Today's target is the ribosomal silencing factor RsfS from bacteria, a small protein that shuts down translation by binding the large ribosomal subunit and keeping the two subunits apart. The chain used here, which may be one domain of the full protein, was this: MNDTKILIEKIKEGIQEKKGKNIIIADLTSIEDTICKYFVICQGNSPSQVNAIVDSVKEFAREGADSKPTAIDGLRNAEWVAMDYSDVLVHVFLPEVRSFYNLEHLWADAKLTQIPDLD

The site is a mixed surface. At one end, a loop running from Glu32 to Lys37 put acidic residues next to Ile35. In the middle were strand residues, including Asp73, Trp80, Ala82 and Asp84, with Asn77 and Glu79 on the loop nearby. At the other end, helical residues Val97, Phe100, Tyr101, His105 and Leu106 offered a greasy, partly aromatic patch. So a binder had both charge and hydrophobic surface to answer.

The binder was a 93-residue helical miniprotein, and it started as this: DDRFEKFIEDIKEDFRMLGKIRRKLKKMKNKKLDKKFNKLRSMAIKSLMRIMRAKMRGEDSEEVYEEIDKENEKLEKQIKKLYDEVVEEEKKQ

Predicted complex (target, then binder):
Amino acid sequence: MNDTKILIEKIKEGIQEKKGKNIIIADLTSIEDTICKYFVICQGNSPSQVNAIVDSVKEFAREGADSKPTAIDGLRNAEWVAMDYSDVLVHVFLPEVRSFYNLEHLWADAKLTQIPDLD
Amino acid sequence: DDRFEKFIEDIKEDFRMLGKIRRKLKKMKNKKLDKKFNKLRSMAIKSLMRIMRAKMRGEDSEEVYEEIDKENEKLEKQIKKLYDEVVEEEKKQ
Repeated sequence: MNDTKILIEKIKEGIQEKKGKNIIIADLTSIEDTICKYFVICQGNSPSQVNAIVDSVKEFAREGADSKPTAIDGLRNAEWVAMDYSDVLVHVFLPEVRSFYNLEHLWADAKLTQIPDLD
Repeated sequence: DDRFEKFIEDIKEDFRMLGKIRRKLKKMKNKKLDKKFNKLRSMAIKSLMRIMRAKMRGEDSEEVYEEIDKENEKLEKQIKKLYDEVVEEEKKQ
């Protein structure tokens, strides 16, 4: 029973509720001196869908894990939104932006788990 | 030769320093320092996002490089200042 694992589950559910795709959980817990324990990375096909995913994640995290983000960046253009949940950093991308940055491989030692898409 | 690669590596070092601060803060239960940490982490994430967006858009003028250098230098200074504050608070324990 880990509060962070509960939060990650609710974030995943929020992404899936709005048809977010290609969800990857990057586990940084085996790496020393990191800014967080996990990245959760996903994509939406339009800025409108990215915004919907962000709103859904906020709702699910609040209702299911009593968690509010300490910061959100990138909402204006909704091409890459970062949501800071302290131990968990959520990244919601447009597909072409995600492909360019390859963020989930920024730390070579992160353990990556892909969550199968619901559809 | 890729200036954006250098900028990204500098931010990754800032992330490592913030990680050290985070580890110390977990032992302290200090809300004031926690708030400063959260703000600087958000600024570091925003800085990384700015650098990567500039790289994607091909914004490689000397003017853009100078702006990124200046912002990175300011961020690094603030992180080092927080580290010193956390170390000093740790000594009071």

Two of its helices faced the target. On the first, binder residues Lys12, Phe15, Leu18, Arg22 and Arg23 lay along Leu106, Trp107 and the Ile35 loop. On the second, Arg41, Lys46, Met49, Met52, Arg53, Met56 and Arg57 ran across the strands towards the Tyr101 patch. A model predicted both the complexes and the changes in binding; nothing here was measured, and whether any design really binds is unknown. Each trial was compared with the reference, meaning the best design up to that point.

The first trial paired phenylalanine 15 to isoleucine with arginine 22 to lysine, and I'd flag that pair as probably far looser than the reference, which stayed as it was. In the reference, Phe15 lay against the target's Ile35 and Trp107. Arg22 bonded to the backbone of Thr34 and paired with Asp87. The model gave no dependable placement for the variant, so its new contacts can't be read. Isoleucine is not aromatic, which may have weakened the contact with Trp107, but the two substitutions were never separated.

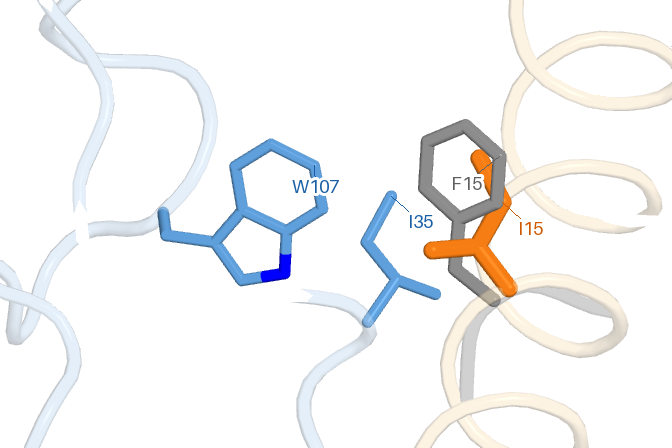
Phenylalanine 15 to isoleucine near target residues Ile35 and Trp107, with the old side chain in gray, the new one in orange and the target in blue, the variant laid onto the earlier pose. The close-ups each come from a single predicted structure, whose polar contacts are dashed; the text follows the consensus of the predictions, so the two can differ.

The second trial joined phenylalanine 15 to aspartate with arginine 53 to lysine. That variant was predicted to be a weaker binder than the reference, so it was not carried forward. Asp15 still touched the target's Ile35 and Trp107 and added a bond to the backbone of Ile35. Lys53 kept its own backbone bond to Tyr101 but lost the side-chain bond that Arg53 had made to the backbone of Trp80. A charged aspartate probably suited the greasy Ile35 and Trp107 poorly, though the lysine may share the blame.

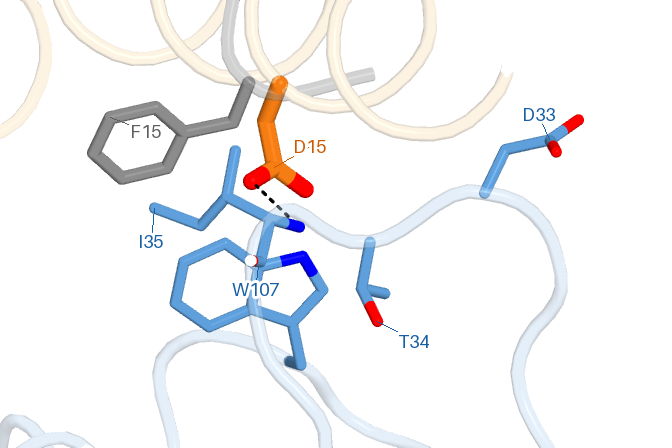
Phenylalanine 15 to aspartate, shown with target residues Asp33, Thr34, Ile35 and Trp107.

Next came leucine 18 to lysine with arginine 23 to lysine. My read was a large predicted loss in affinity, and the reference stood. Leu18 had rested on the target's Ile35, while Arg23 had formed a salt bridge with Asp33. Again the model could not place the variant reliably. Arg23 to lysine kept the positive charge, so the swap of a greasy leucine for a charged side chain is the more obvious suspect, but that remains a guess.

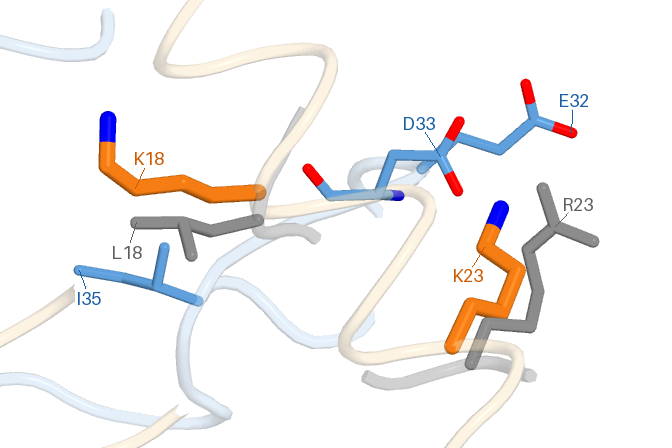
Leucine 18 to lysine and arginine 23 to lysine near target residues Glu32, Asp33 and Ile35, laid onto the earlier pose.

The fourth trial made one substitution, methionine 52 to proline. The binder bearing it was predicted to perform about like the reference, and it was set aside. Met52 had packed against the target's Trp80 and Tyr101 and made a backbone bond to Tyr101. Pro52 kept the packing and lost the bond. Around it, Leu48 picked up a backbone bond to Tyr101 while Arg53 gave one up. The retained hydrophobic contact may be why so little changed.

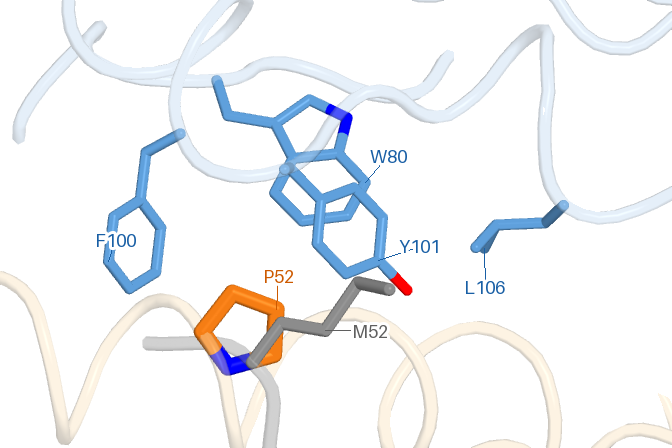
Methionine 52 to proline, shown with target residues Trp80, Phe100, Tyr101 and Leu106.

Then phenylalanine 15 to leucine was combined with methionine 56 to tyrosine. I'd flag this pair as probably tighter than the reference, by a plain margin, and it became the new reference. Leu15 kept Ile35 but let go of Trp107, and Leu18 lost its touch on Ile35. Tyr56 covered the same target residues as Met56 had: Val97, Phe100 and Tyr101. An aromatic ring could suit that partly aromatic patch, but nothing here tells us which substitution helped.

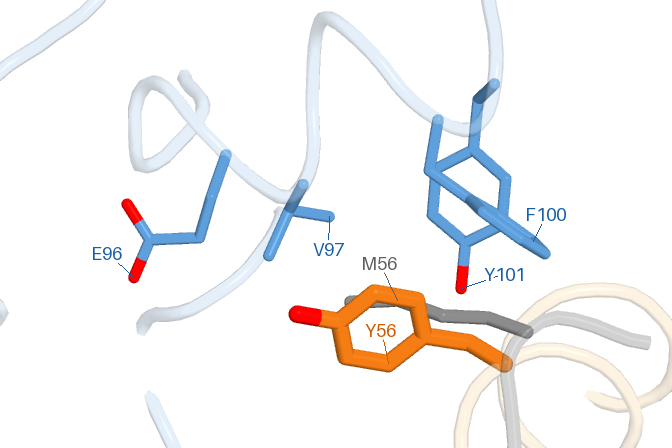
Methionine 56 to tyrosine, shown with target residues Glu96, Val97, Phe100 and Tyr101.

On that new reference, lysine 12 was changed to glutamate. The variant was predicted to be a plainly stronger binder, and it was carried forward. The contacts don't explain this one. Glu12 lay against the target's Leu106, just as Lys12 had, and Tyr56 actually lost its contact with Tyr101. The substitution reversed a charge, but no new charged partner appeared.

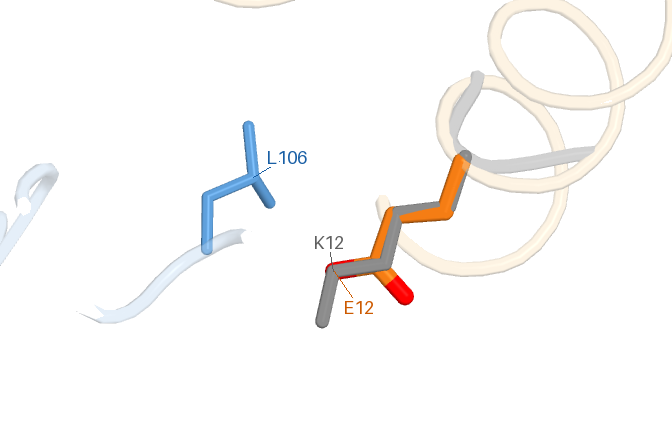
Lysine 12 to glutamate beside target residue Leu106.

Methionine 49 to isoleucine followed, alone. My read was a plain predicted gain in affinity, and this became the reference. Ile49 still packed on the target's Asp73 and Trp80 but no longer reached Ala82. The neighbours changed more: Leu48 now packed on Trp80 and Tyr101, and Glu12 gained a hydrogen bond to Tyr101, while Arg53 lost its backbone bond there. Isoleucine kept the position greasy, and the new contacts around it may account for the gain.

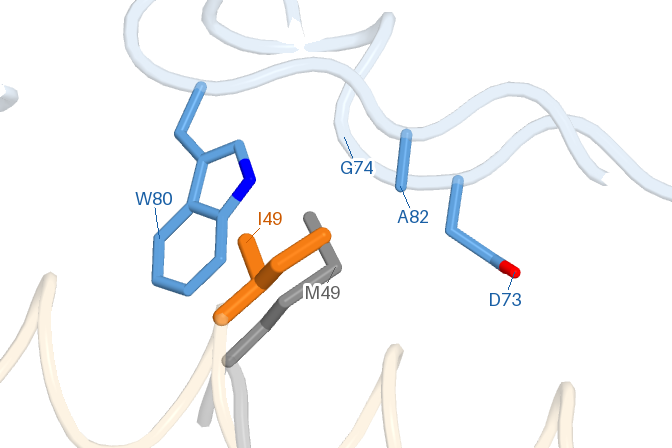
Methionine 49 to isoleucine, shown with target residues Asp73, Gly74, Trp80 and Ala82.

The eighth trial took arginine 41 to lysine. The binder bearing it was predicted to perform about like the reference, which was kept. Arg41 had held the backbones of Ile35 and Ser86 and formed a salt bridge with the target's Asp84. Lys41 did all of that too, with only small shifts in packing. Both side chains are long and positively charged, which probably explains the tie.

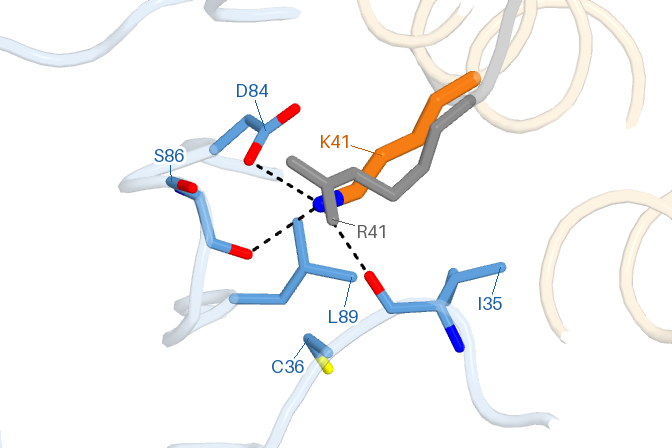
Arginine 41 to lysine, shown with target residues Ile35, Cys36, Asp84, Ser86 and Leu89.

Arginine 53 to leucine came next, and I'd flag it as probably indistinguishable from the reference, so it went no further. By this stage Arg53 was bonding to the target's Asn77 and pairing with Glu79. Leu53 gave up both and packed on Glu79 and Val97 instead. The greasy contact with Val97 may have made up for the lost polar ones.

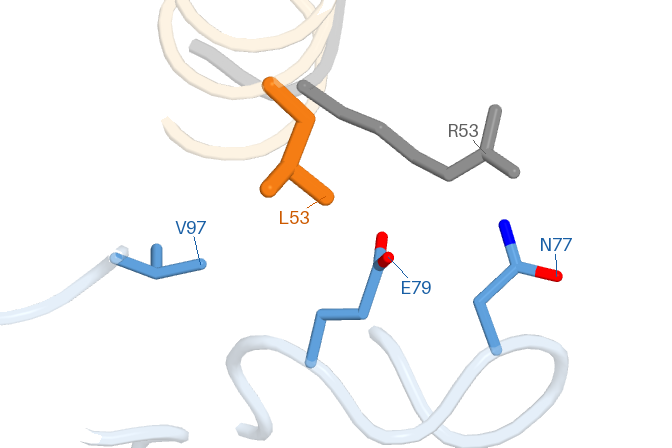
Arginine 53 to leucine, shown with target residues Asn77, Glu79 and Val97.

Then lysine 46 was changed to arginine. That variant was predicted to be no different from the reference in binding, and the lysine stayed. Lys46 had packed on the target's Asp73; Arg46 did the same and added a salt bridge to it. The positive charge was there either way, which may be why the extra bridge brought no visible benefit.

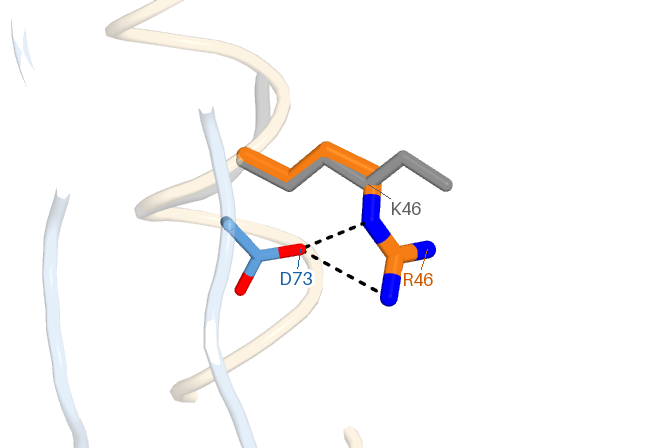
Lysine 46 to arginine beside target residue Asp73.

The next trial put isoleucine 49 to valine together with arginine 53 to phenylalanine. My read was a large predicted loss in affinity, and the reference held. Val49 kept the target's Trp80 but lost Asp73. Phe53 traded the polar contacts with Asn77 and Glu79 for packing on Glu79, Trp80 and Val97. Valine is smaller than isoleucine, so it may have filled the site less well. Leucine had been tolerated at 53, but that doesn't clear the bulkier phenylalanine.

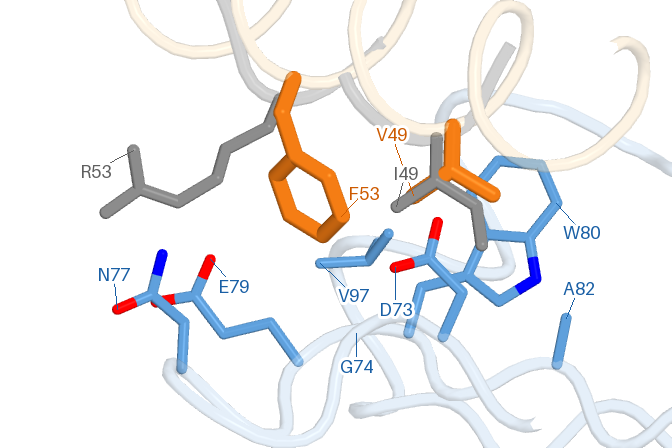
Arginine 53 to phenylalanine and isoleucine 49 to valine, shown with target residues Asp73, Gly74, Asn77, Glu79, Trp80, Ala82 and Val97.

Leucine 48 to alanine was tried alone. The binder bearing it was predicted to fall far behind the reference, and it was dropped. Leu48 had packed on the target's Trp80 and Tyr101; Ala48 made no lasting contact. Glu12 also lost its hold on Tyr101 and Leu106, although Ile45 gained Ile35 and Leu89. Alanine was probably too small to fill the space.

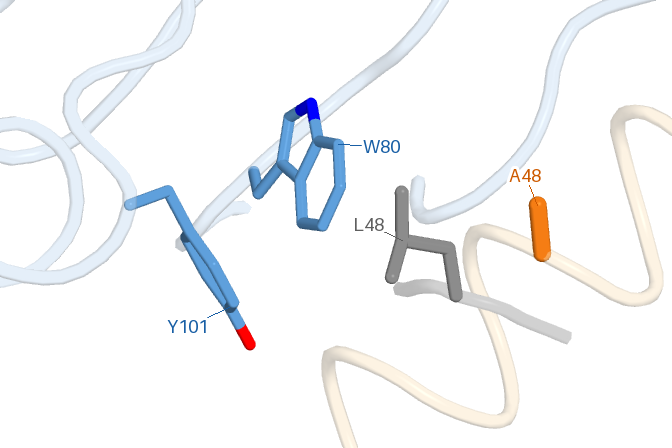
Leucine 48 to alanine, shown with target residues Trp80 and Tyr101.

The same position was then taken the other way, leucine 48 to phenylalanine. I'd flag it as probably much looser than the reference, which again remained. Phe48 left Trp80 and Tyr101 and packed on the target's Leu103 and Leu106. Glu12 lost its contacts once more, and Arg23 lost a salt bridge with Glu32. Here the side chain was probably too large to keep leucine's place.

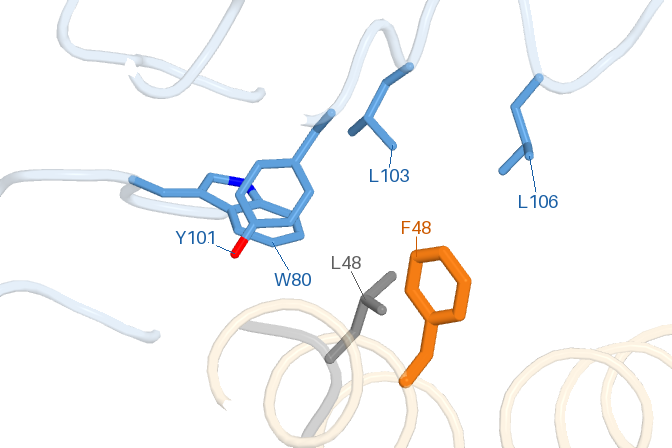
Leucine 48 to phenylalanine, shown with target residues Trp80, Tyr101, Leu103 and Leu106.

The following trial changed arginine 53 to histidine and arginine 57 to histidine together. This variant was predicted to be a plainly stronger binder than the reference, and it replaced it. His53 bonded to the target's Asn77 and Glu79. His57 bonded to Glu79 and packed on it, where Arg57 had formed a salt bridge. Glu12 also gained a bond to His105. Histidine can still make polar contacts with a smaller side chain than arginine's, which may have helped, but the two were not tested apart.

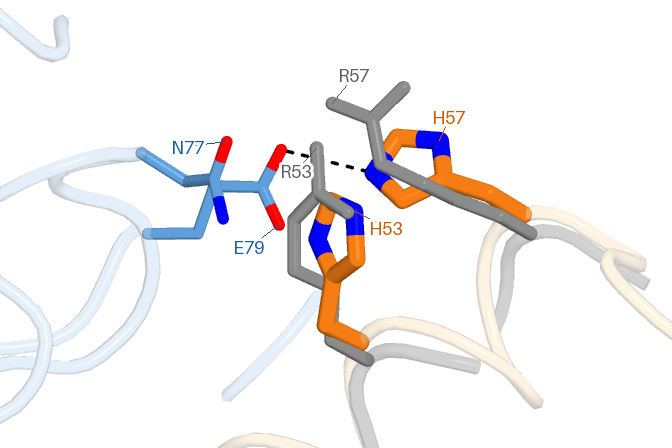
Arginine 53 to histidine and arginine 57 to histidine, shown with target residues Asn77 and Glu79.

Next, methionine 43 to lysine was paired with isoleucine 49 to aspartate. My read was a large predicted loss in affinity, and nothing was carried forward. Residue 43 had no lasting contact before or after. Asp49 kept the target's Trp80 and bonded to Tyr101 but lost Asp73, while Glu12 lost its bonds to Tyr101 and His105. Placing a negative charge near Asp73 was probably unfavourable.

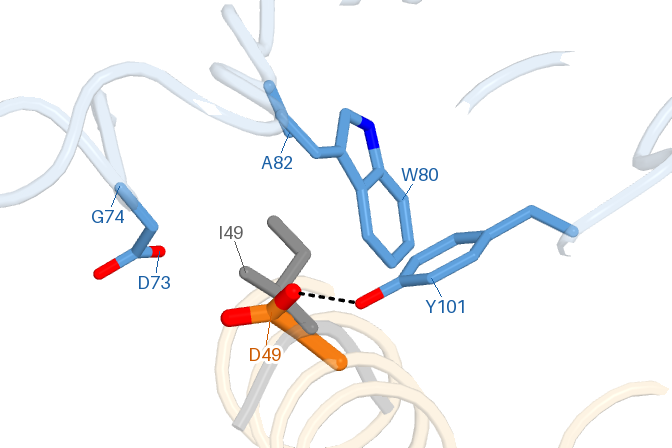
Isoleucine 49 to aspartate, shown with target residues Asp73, Gly74, Trp80, Ala82 and Tyr101.

The last trial combined arginine 41 to glutamate with tyrosine 56 to asparagine. The binder bearing both was predicted to do far worse than the reference. Arg41 had paired with the target's Asp84, and Tyr56 had packed on Glu96, Val97 and Phe100. The model found no trustworthy placement for the variant. Glutamate would bring negative charge towards Asp84, a likely problem, though losing the tyrosine may have mattered as well.

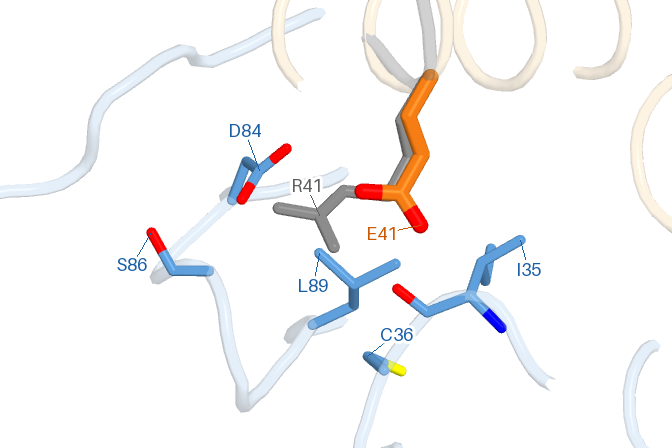
Arginine 41 to glutamate near target residues Ile35, Cys36, Asp84, Ser86 and Leu89, laid onto the earlier pose.

So the overall best was the design with both histidines, predicted to bind far better than the starting one. It carried Glu12, Leu15, Ile49, His53, Tyr56 and His57: DDRFEKFIEDIEEDLRMLGKIRRKLKKMKNKKLDKKFNKLRSMAIKSLIRIMHAKYHGEDSEEVYEEIDKENEKLEKQIKKLYDEVVEEEKKQ

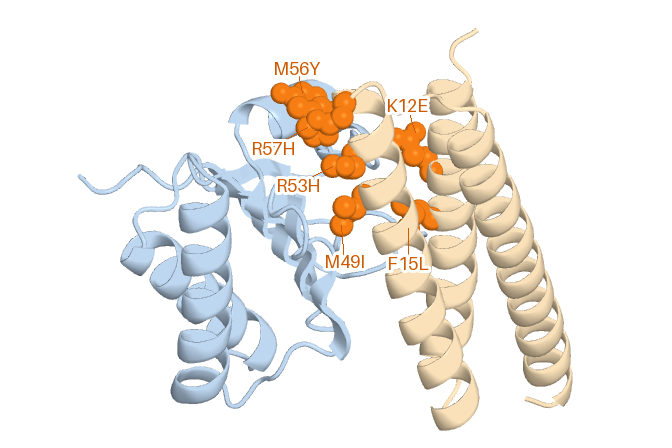
The whole final complex, with the target in pale blue, the binder in pale orange and the side chains that differ from the start as orange spheres.

What does this target want from a binder? The clearest lesson sits at binder position 48. The predictions favor leucine there, against Trp80 and Tyr101, with alanine and phenylalanine both far worse. Next door, at 49, they favor isoleucine over methionine; valine and aspartate appeared only in losing pairs, so avoiding them is sensible but less certain.

At 41, facing Asp84, they favor a long positive side chain, arginine or lysine, and caution against glutamate. At 46, facing Asp73, lysine and arginine did equally well. Position 53 looks more forgiving: leucine matched arginine, and histidine was part of a gain alongside histidine 57, both near Glu79.

At 12, glutamate was favored over lysine, for reasons the contacts leave open. Leucine 15 and tyrosine 56 came in together, so they are best kept as a pair. On the first helix, I would hold on to Leu18, Arg22 and Arg23 near the Ile35 loop, since the pairs that altered them fared far worse, though no one residue there was tested alone.